The chemical problem at this site is to satisfy several kinds of surface at once. The target, a bacterial MoaD/ThiS family protein, presents hydrophobic side chains on its strands and loops, charged groups of both signs, and exposed backbone around a helix. A binder has to cover the hydrophobic parts while supplying partners for any polar groups it buries. Here the binder is a nanobody.

Target sequence: METIMTRILYFGRVGERLGPDGRLELPVGGLAVREIRRRLAARDEVAADALLRPDVRASVDLVVVGEDALARPDQEIAFFSLFSGG

Starting nanobody: QVQLQESGGGLVQAGGSLRLSCAVSGSTFSDLYVGWYRQAPGKQREFVASINPLGRTSYRDSVKGRFTISRDNAKNTVYLQMNSLKPEDTAVYYCNAIILGPDGSDLFKRYWGQGTQVTVSS

Structure prediction before any mutation:
Amino acid sequence: METIMTRILYFGRVGERLGPDGRLELPVGGLAVREIRRRLAARDEVAADALLRPDVRASVDLVVVGEDALARPDQEIAFFSLFSGG
Amino acid sequence: QVQLQESGGGLVQAGGSLRLSCAVSGSTFSDLYVGWYRQAPGKQREFVASINPLGRTSYRDSVKGRFTISRDNAKNTVYLQMNSLKPEDTAVYYCNAIILGPDGSDLFKRYWGQGTQVTVSS
Repeated sequence: METIMTRILYFGRVGERLGPDGRLELPVGGLAVREIRRRLAARDEVAADALLRPDVRASVDLVVVGEDALARPDQEIAFFSLFSGG
Repeated sequence: QVQLQESGGGLVQAGGSLRLSCAVSGSTFSDLYVGWYRQAPGKQREFVASINPLGRTSYRDSVKGRFTISRDNAKNTVYLQMNSLKPEDTAVYYCNAIILGPDGSDLFKRYWGQGTQVTVSS
């Protein structure tokens, strides 16, 4: 299966902890968001703590999506956290 | 509404330097995720560099070590210092900003500048 090195954007507290983006090889046909999160989180404890929190959501082409959504290398994929709501 | 104005492009000889500026108006600059992208004729727009609100950065591999992105919150401006320029850096450079909404609904907003031409002659 062919893969493409893909930039995954980080916003909010995810970005504060991990920087503006991470890189992950994605199959040309894409992966489910939950699998992308799992692979990024597996890199180290900082990534796991930043990405596996319940308030961390995903977007594809700036549209918020669920964990089962398919995300492809040619799309803009991001993980982000909300600031604690007052 | 956010407006982005690029400046600082021009013609420069290979090995030279330019500094691009992206002046931001109309929003809380310190919350912006700002990036530079570039597009050469006949090619797709490509990522160059980005800087987040805390000042952390990321770079395209081919510019790492030559380009530096920075932000000045007092001047509401993001800079791209471009050193050791090569003819393959020739492109229109675009500033891009993203605002993340406070409650996480579909509040992402993306803004583009009009672009500034950088031409590197051999």

Residues are numbered sequentially along each chain, without an antibody numbering scheme. All structures and binding changes described here are computational predictions, not observations. Each mutant is made from, and compared with, the best design so far, called the reference. Replacements are always in the binder.

## Mutant 1: positions 56 and 110

This mutant combines p.Arg56Tyr in CDR2 with p.Arg110Tyr in CDR3. Arg56 hydrogen-bonds to the backbone of target Glu16 and Arg17 and lies against Leu18 and Gly19. Arg110 rests on target Leu62 and forms a salt bridge with Glu76.

Predicted affinity decreases sharply, and no reliable binding arrangement emerges. Tyrosine lacks arginine's charge and flexible reach, but either replacement could be responsible.

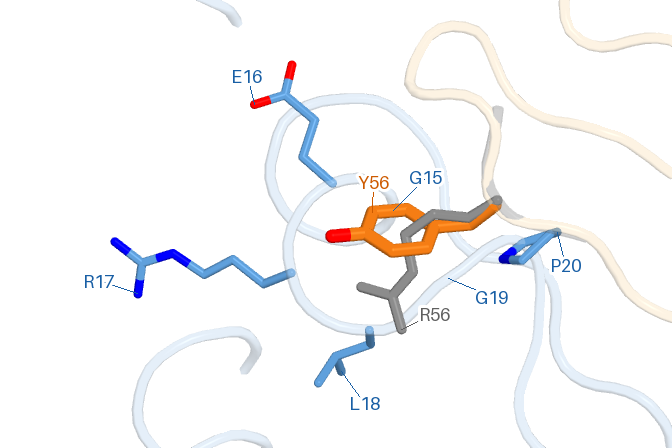
p.Arg56Tyr overlaid on the reference pose near target Glu16, Arg17, Leu18 and Gly19, with the old side chain gray, the new one orange and target residues blue. The close-ups each come from a single predicted structure, whose polar contacts are dashed; a bond that most other predictions lack is treated as absent in the text.

## Mutant 2: position 56

Alone, p.Arg56Glu reverses the charge of the residue that hydrogen-bonds to the backbone of target Glu16 and Arg17.

The replacement is predicted to be very harmful, leaving the complex without a dependable model. Backbone carbonyls need hydrogen-bond donors, which arginine offers and a carboxylate does not. Repulsion from target Glu16 may add to the cost.

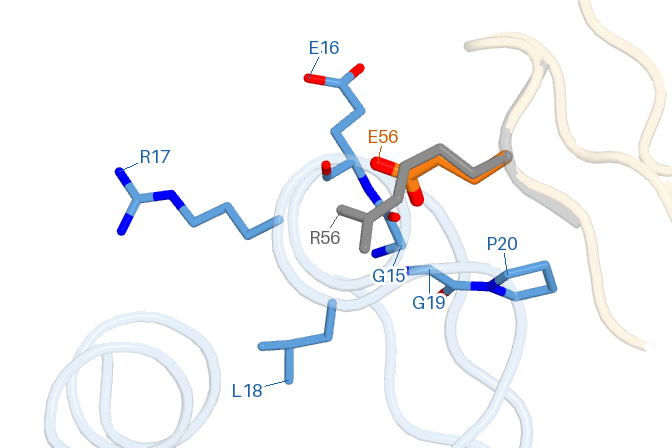
p.Arg56Glu overlaid on the reference pose beside target Glu16, Arg17, Leu18 and Gly19.

## Mutant 3: positions 52 and 58

Both p.Asn52Ser and p.Ser58Tyr lie in CDR2. Asn52 hydrogen-bonds to the backbone of target Gly15, and Ser58 to target Asp21 and Arg23.

Predicted affinity falls steeply, and the binder's placement becomes uncertain. Serine may be too short at 52, or tyrosine too large at 58; the pair cannot separate these explanations.

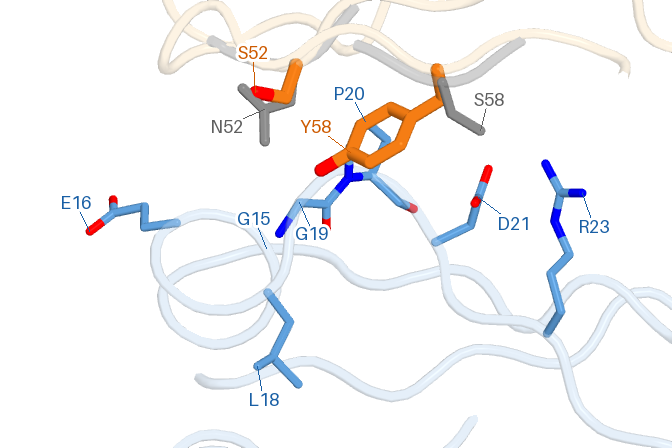
p.Ser58Tyr and p.Asn52Ser overlaid on the reference pose, with target Gly15, Asp21 and Arg23.

## Mutant 4: positions 58 and 108

Here p.Ser58Ile accompanies p.Phe108Ile. Ser58 bonds with target Asp21 and Arg23, while Phe108 in CDR3 sits against the hydrophobic patch of target Phe11, Leu62 and Phe80.

Together they are predicted to be strongly harmful, and the new contacts cannot be trusted. Losing a hydroxyl between charged residues and losing a ring from the patch are both plausible causes.

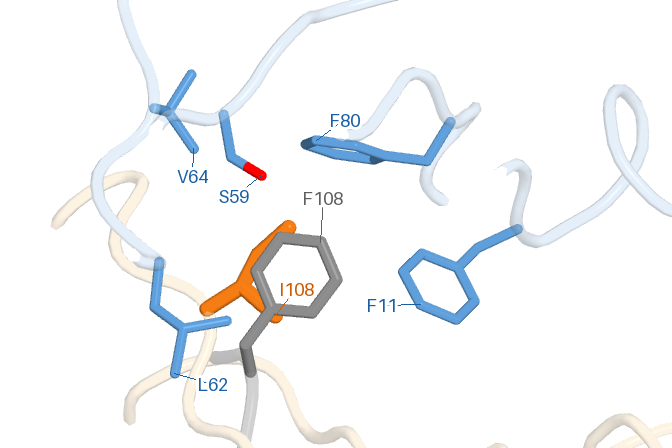
p.Phe108Ile among target Phe11, Ser59, Leu62, Val64 and Phe80.

## Mutant 5: position 110

With p.Arg110Lys, the residue that lies on target Leu62 and pairs with Glu76 keeps its positive charge.

Predicted affinity decreases greatly, with no well-defined complex. Charge alone therefore seems insufficient. Arginine's flat guanidinium group reaches farther than lysine's amine and can engage both carboxylate oxygens, which may let it serve Glu76 and Leu62 together.

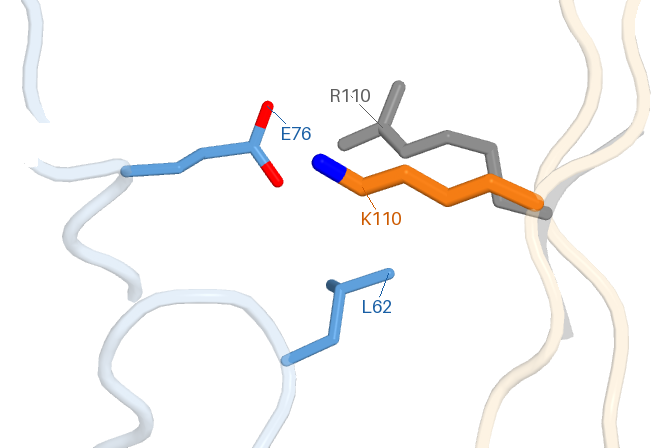
p.Arg110Lys overlaid on the reference pose next to target Leu62 and Glu76.

## Mutant 6: position 58

The replacement p.Ser58Trp puts an indole where a hydroxyl bonds to target Asp21 and Arg23.

A large decrease in predicted affinity follows, and the docking is unresolved. Tryptophan probably cannot fit this space or reproduce serine's short-range bonds. That reading also suits the tyrosine and isoleucine in mutants 3 and 4.

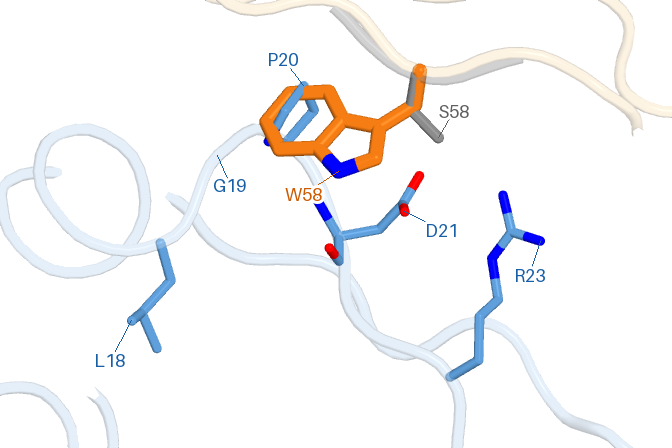
p.Ser58Trp overlaid on the reference pose near target Pro20, Asp21 and Arg23.

## Mutant 7: positions 102 and 103

In CDR3, p.Pro102Gln is paired with p.Asp103Ile. Pro102 only grazes target Leu82, and Asp103 has no lasting contact with the target.

The pair is predicted to be harmless but brings no gain, so the reference stays. Gln102 loses the light touch on Leu82 and Ile103 picks one up. This stretch of the loop appears peripheral to the interface.

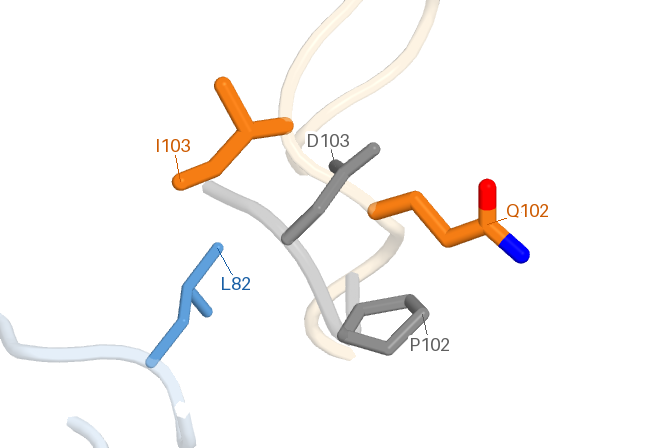
p.Asp103Ile and p.Pro102Gln near target Leu82.

## Mutant 8: position 52

By itself, p.Asn52Tyr replaces the amide that hydrogen-bonds to the backbone of target Gly15.

This is predicted to be very harmful, and no convincing pose is found. Tyrosine can donate a hydrogen bond, but from much farther out. The site probably needs a donor of asparagine's length, which the shorter serine of mutant 3 would also fail to supply.

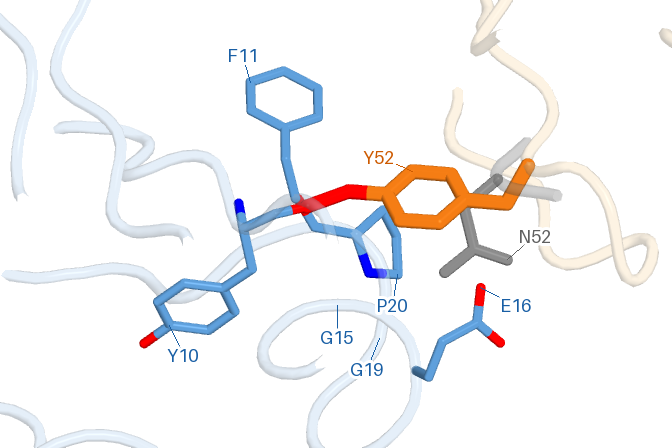
p.Asn52Tyr near target Phe11, Gly15, Glu16 and Pro20.

## Mutant 9: positions 33 and 108

This mutant carries p.Tyr33Thr in CDR1 and p.Phe108Leu. Tyr33 lies against target Phe11 and hydrogen-bonds to the backbone of Gly12. Phe108 covers target Phe11, Leu62 and Phe80.

Predicted affinity drops far below the reference, without a reliable structure. Both replacements take a ring away from target Phe11, so their shares of the loss cannot be assigned.

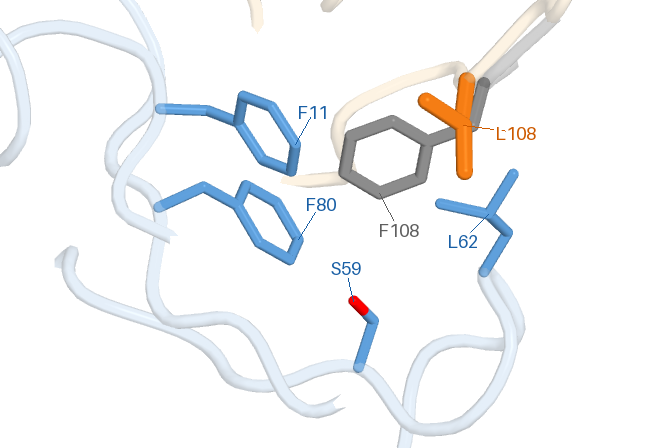
p.Phe108Leu overlaid on the reference pose, with target Phe11, Ser59, Leu62 and Phe80.

## Mutant 10: position 33

Next, p.Tyr33Ser keeps a hydroxyl but removes the ring, at the residue contacting target Phe11 and the Gly12 backbone.

The predicted harm is severe, and the binder has no settled placement. The ring probably does two jobs, covering Phe11 and carrying the hydroxyl out to Gly12. Serine, like threonine, is too short for either.

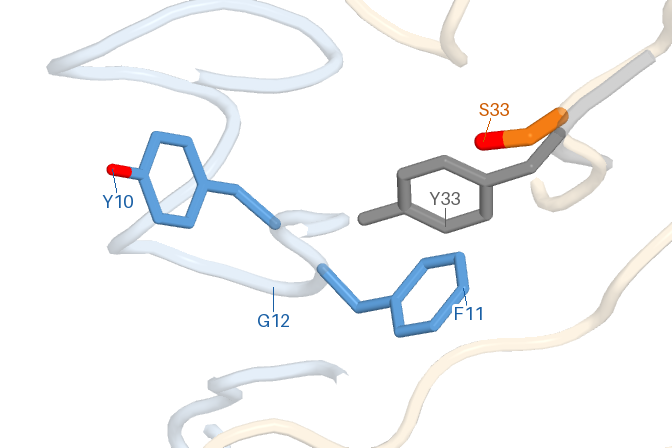
p.Tyr33Ser overlaid on the reference pose beside target Tyr10, Phe11 and Gly12.

## Mutant 11: position 54

In CDR2, p.Leu54Asn exchanges a hydrophobic side chain lying against target Glu16 for an amide of similar size.

Predicted affinity increases, and this mutant becomes the reference. Asn54 makes only faint contact with Glu16, so no new bond explains the gain. Possibly a polar residue is a better neighbor for a carboxylate, which leucine would partly shield from water.

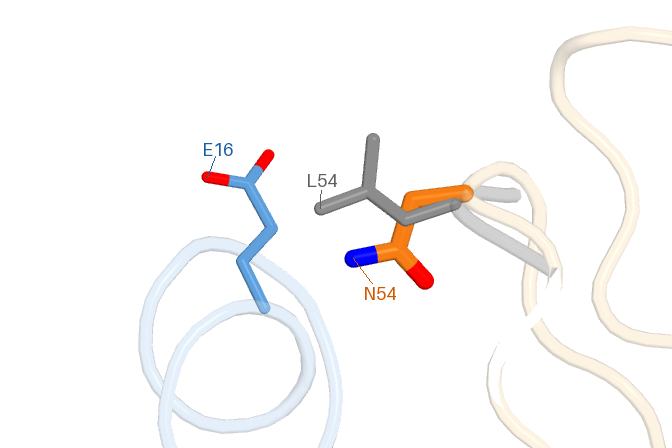
p.Leu54Asn next to target Glu16.

## Mutant 12: positions 101 and 110

To the reference carrying Asn54 are added p.Gly101Phe and p.Arg110Asn. Gly101 just brushes target Leu82, whereas Arg110 contacts Leu62 and bridges to Glu76.

The combination is predicted to be highly harmful, and its interface is undefined. A short, neutral asparagine cannot keep the salt bridge, which may be explanation enough, although phenylalanine could also crowd the loop.

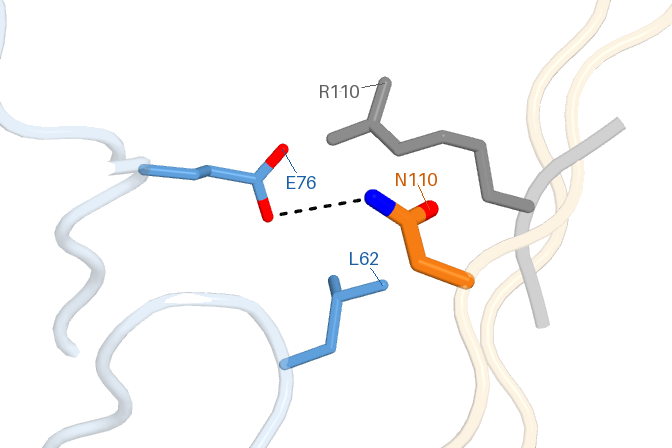
p.Arg110Asn near target Leu62 and Glu76.

## Mutant 13: positions 54 and 107

Here p.Asn54Arg is combined with p.Leu107Pro in CDR3. Asn54 lightly touches target Glu16, and Leu107 rests against target Phe80 and Leu82.

Predicted affinity increases, and both replacements pass into the new reference. Arg54 lies along Glu16 and forms a salt bridge with it. Pro107 keeps Phe80 and Leu82 and adds target Val64, while the backbone of binder Gly104 gains a hydrogen bond to target Arg57. Charge pairing and a stiffer, better-seated CDR3 are both plausible contributors, but neither replacement is tested alone.

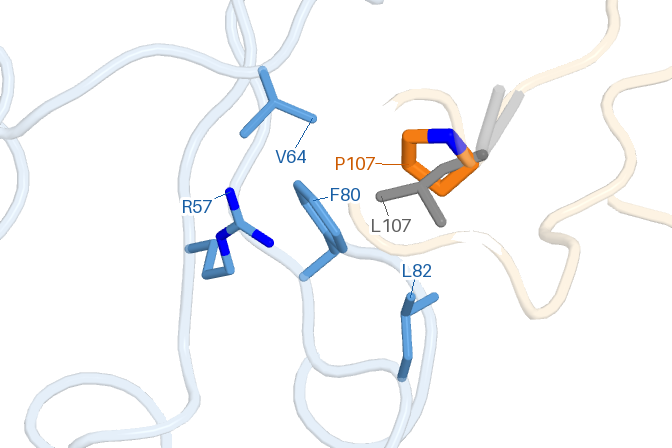
p.Leu107Pro with target Arg57, Val64, Phe80 and Leu82.

## Mutant 14: position 110

The replacement p.Arg110Val puts a short hydrophobic side chain in place of the one contacting target Leu62 and Glu76.

Predicted affinity decreases heavily, and no trustworthy complex results. Valine might suit Leu62, but it offers Glu76 nothing. Taken with lysine, this suggests that the position needs arginine's shape as well as its charge.

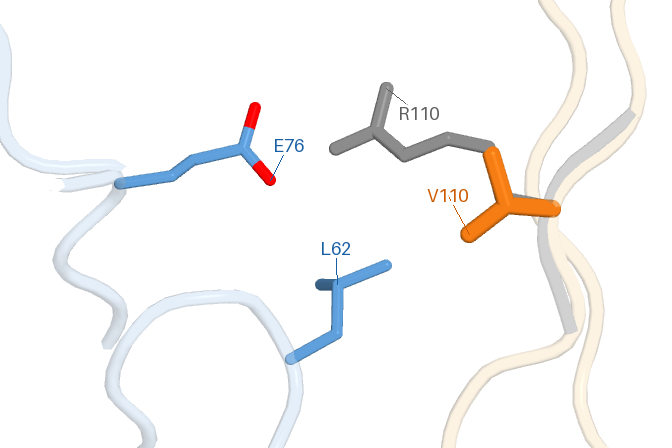
p.Arg110Val overlaid on the reference pose by target Leu62 and Glu76.

## Mutant 15: position 104

With p.Gly104Gln, a side chain is added to the CDR3 residue whose backbone hydrogen-bonds to target Arg57.

Predicted affinity is essentially unchanged, and the reference keeps its glycine. Gln104 gives up the Arg57 bond and leans on target Leu82 instead. Either the two contacts are worth about the same or neither matters much.

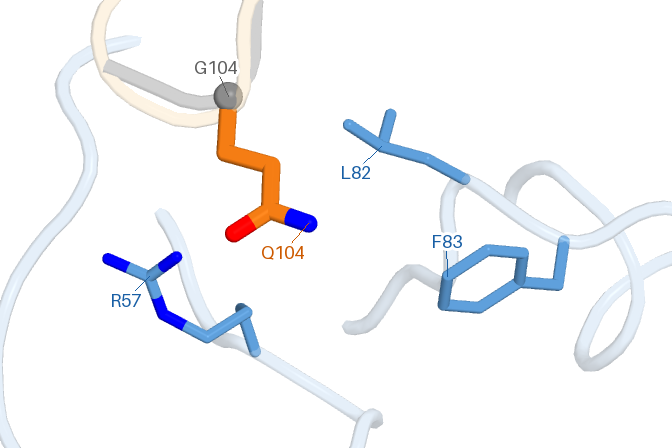
p.Gly104Gln near target Arg57, Leu82 and Phe83.

## Mutant 16: positions 103 and 108

This mutant joins p.Asp103Asn with p.Phe108Leu. In the current reference, Asp103 skims target Leu82, and Phe108 contacts target Phe11, Ser59, Leu62 and Phe80.

The pair is predicted to be very harmful. Asn103 has no persistent contact, and Leu108 keeps the hydrophobic partners but loses Ser59. Elsewhere, binder Asn52 parts from target Pro20, and binder Gly104 loses its bond to target Arg57. Given the tolerance at 103 in mutant 7, position 108 is the likelier cause.

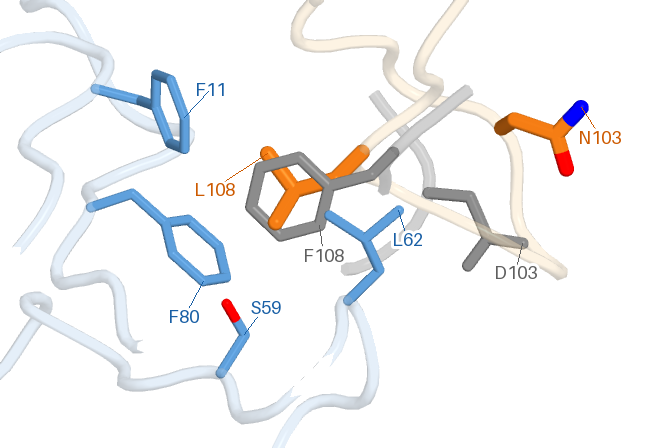
p.Phe108Leu and p.Asp103Asn, with target Phe11, Ser59, Leu62 and Phe80.

## Mutant 17: position 108

Now p.Phe108Leu is made alone, removing the ring that contacts target Phe11, Ser59, Leu62 and Phe80.

Predicted affinity decreases sharply, with the same contacts lost at target Ser59, Pro20 and Arg57. This replacement is therefore sufficient for a loss like that of mutant 16. Leucine still reaches the hydrophobic patch but probably fills it less well than a broad, flat ring, letting the binder shift.

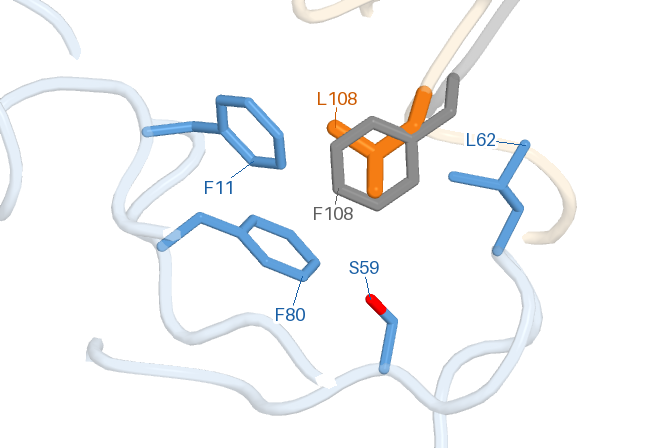
p.Phe108Leu against target Phe11, Ser59, Leu62 and Phe80.

## Mutant 18: positions 33 and 110

Here p.Tyr33Phe comes with p.Arg110Gln. Tyr33 engages target Phe11 and the Gly12 backbone, and Arg110 engages target Leu62 and Glu76.

A large decrease in affinity is predicted, with no credible binding geometry. Phenylalanine cannot make the Gly12 hydrogen bond, nor glutamine the salt bridge. Since other replacements at 110 are damaging alone, this mutant does not establish how much the tyrosine hydroxyl matters.

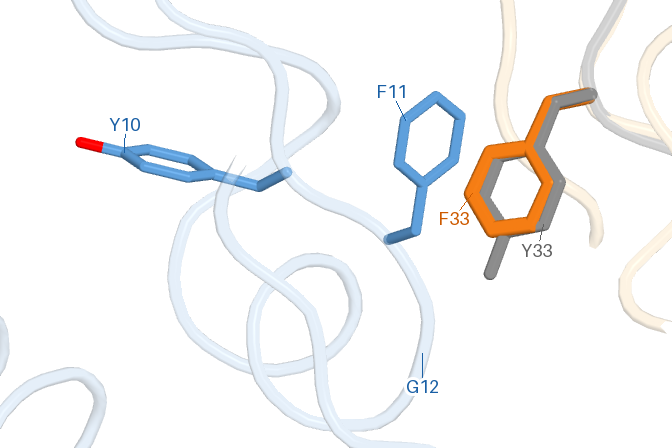
p.Tyr33Phe overlaid on the reference pose beside target Tyr10, Phe11 and Gly12.

## Mutant 19: position 98

In CDR3, p.Ile98Tyr enlarges a side chain that sits against target Phe11 and Leu62.

The replacement is predicted to be strongly harmful, leaving the pose in doubt. Binder Tyr33 and Phe108 already press on Phe11, so there may be no room for another ring, particularly one with a hydroxyl to bury.

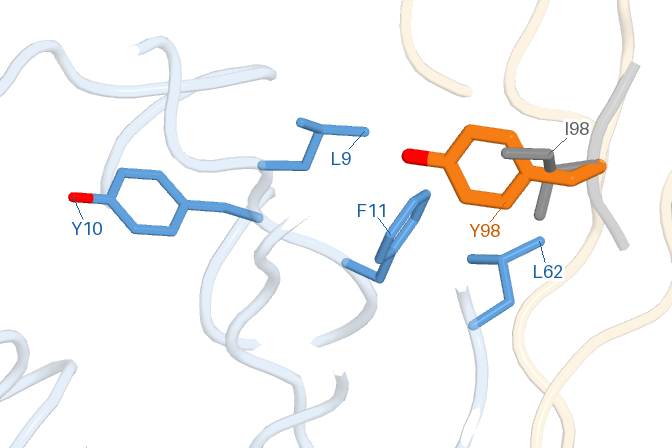
p.Ile98Tyr overlaid on the reference pose near target Leu9, Tyr10, Phe11 and Leu62.

## What the predictions favor

The best design is mutant 13, which differs from the start by p.Leu54Arg and p.Leu107Pro. Its predicted affinity is far higher than that of the starting nanobody, and its interface is modelled with confidence.

Final nanobody: QVQLQESGGGLVQAGGSLRLSCAVSGSTFSDLYVGWYRQAPGKQREFVASINPRGRTSYRDSVKGRFTISRDNAKNTVYLQMNSLKPEDTAVYYCNAIILGPDGSDPFKRYWGQGTQVTVSS

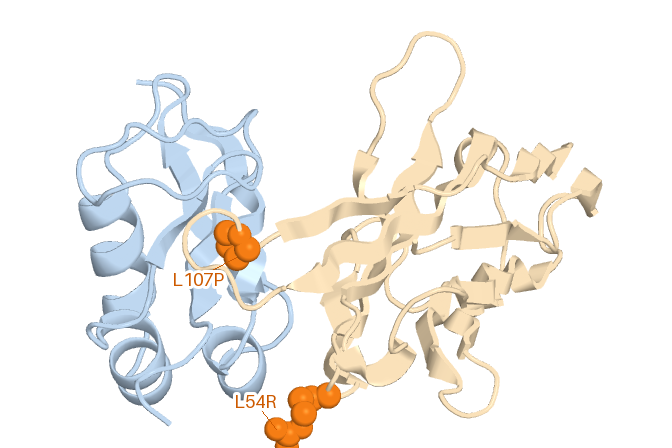
The whole final complex, with the target pale blue, the binder pale orange and the side chains that differ from the start as orange spheres.

On the hydrophobic patch of target Phe11, Leu62 and Phe80, the predictions favor a close fit: tyrosine at binder position 33, compact isoleucine at 98 and phenylalanine at 108. Leu100 and Pro107 extend the cover to target Leu82, although the proline's own contribution is not isolated. Beside the patch, target Glu76 is best served by arginine at 110, where even lysine falls short.

Around the target helix, they favor donors of matching length, with Asn52 for the Gly15 backbone and Arg56 for the Glu16 backbone. Next to the Glu16 side chain, position 54 does better polar than as leucine, and the best design has arginine there. Target Asp21 and Arg23 suit a small hydroxyl at 58. Binder Tyr37 and Phe47 also meet target Arg7, and binder Tyr59 and Asp61 meet target Arg23, but these positions are untested.

The changes to avoid are added bulk at binder positions 52, 58 or 98, loss of the ring at 33 or 108, a negative charge at 56, and giving up arginine at 110. Positions 102 to 104 appear to leave room for variation, though with no predicted gain from the replacements tried.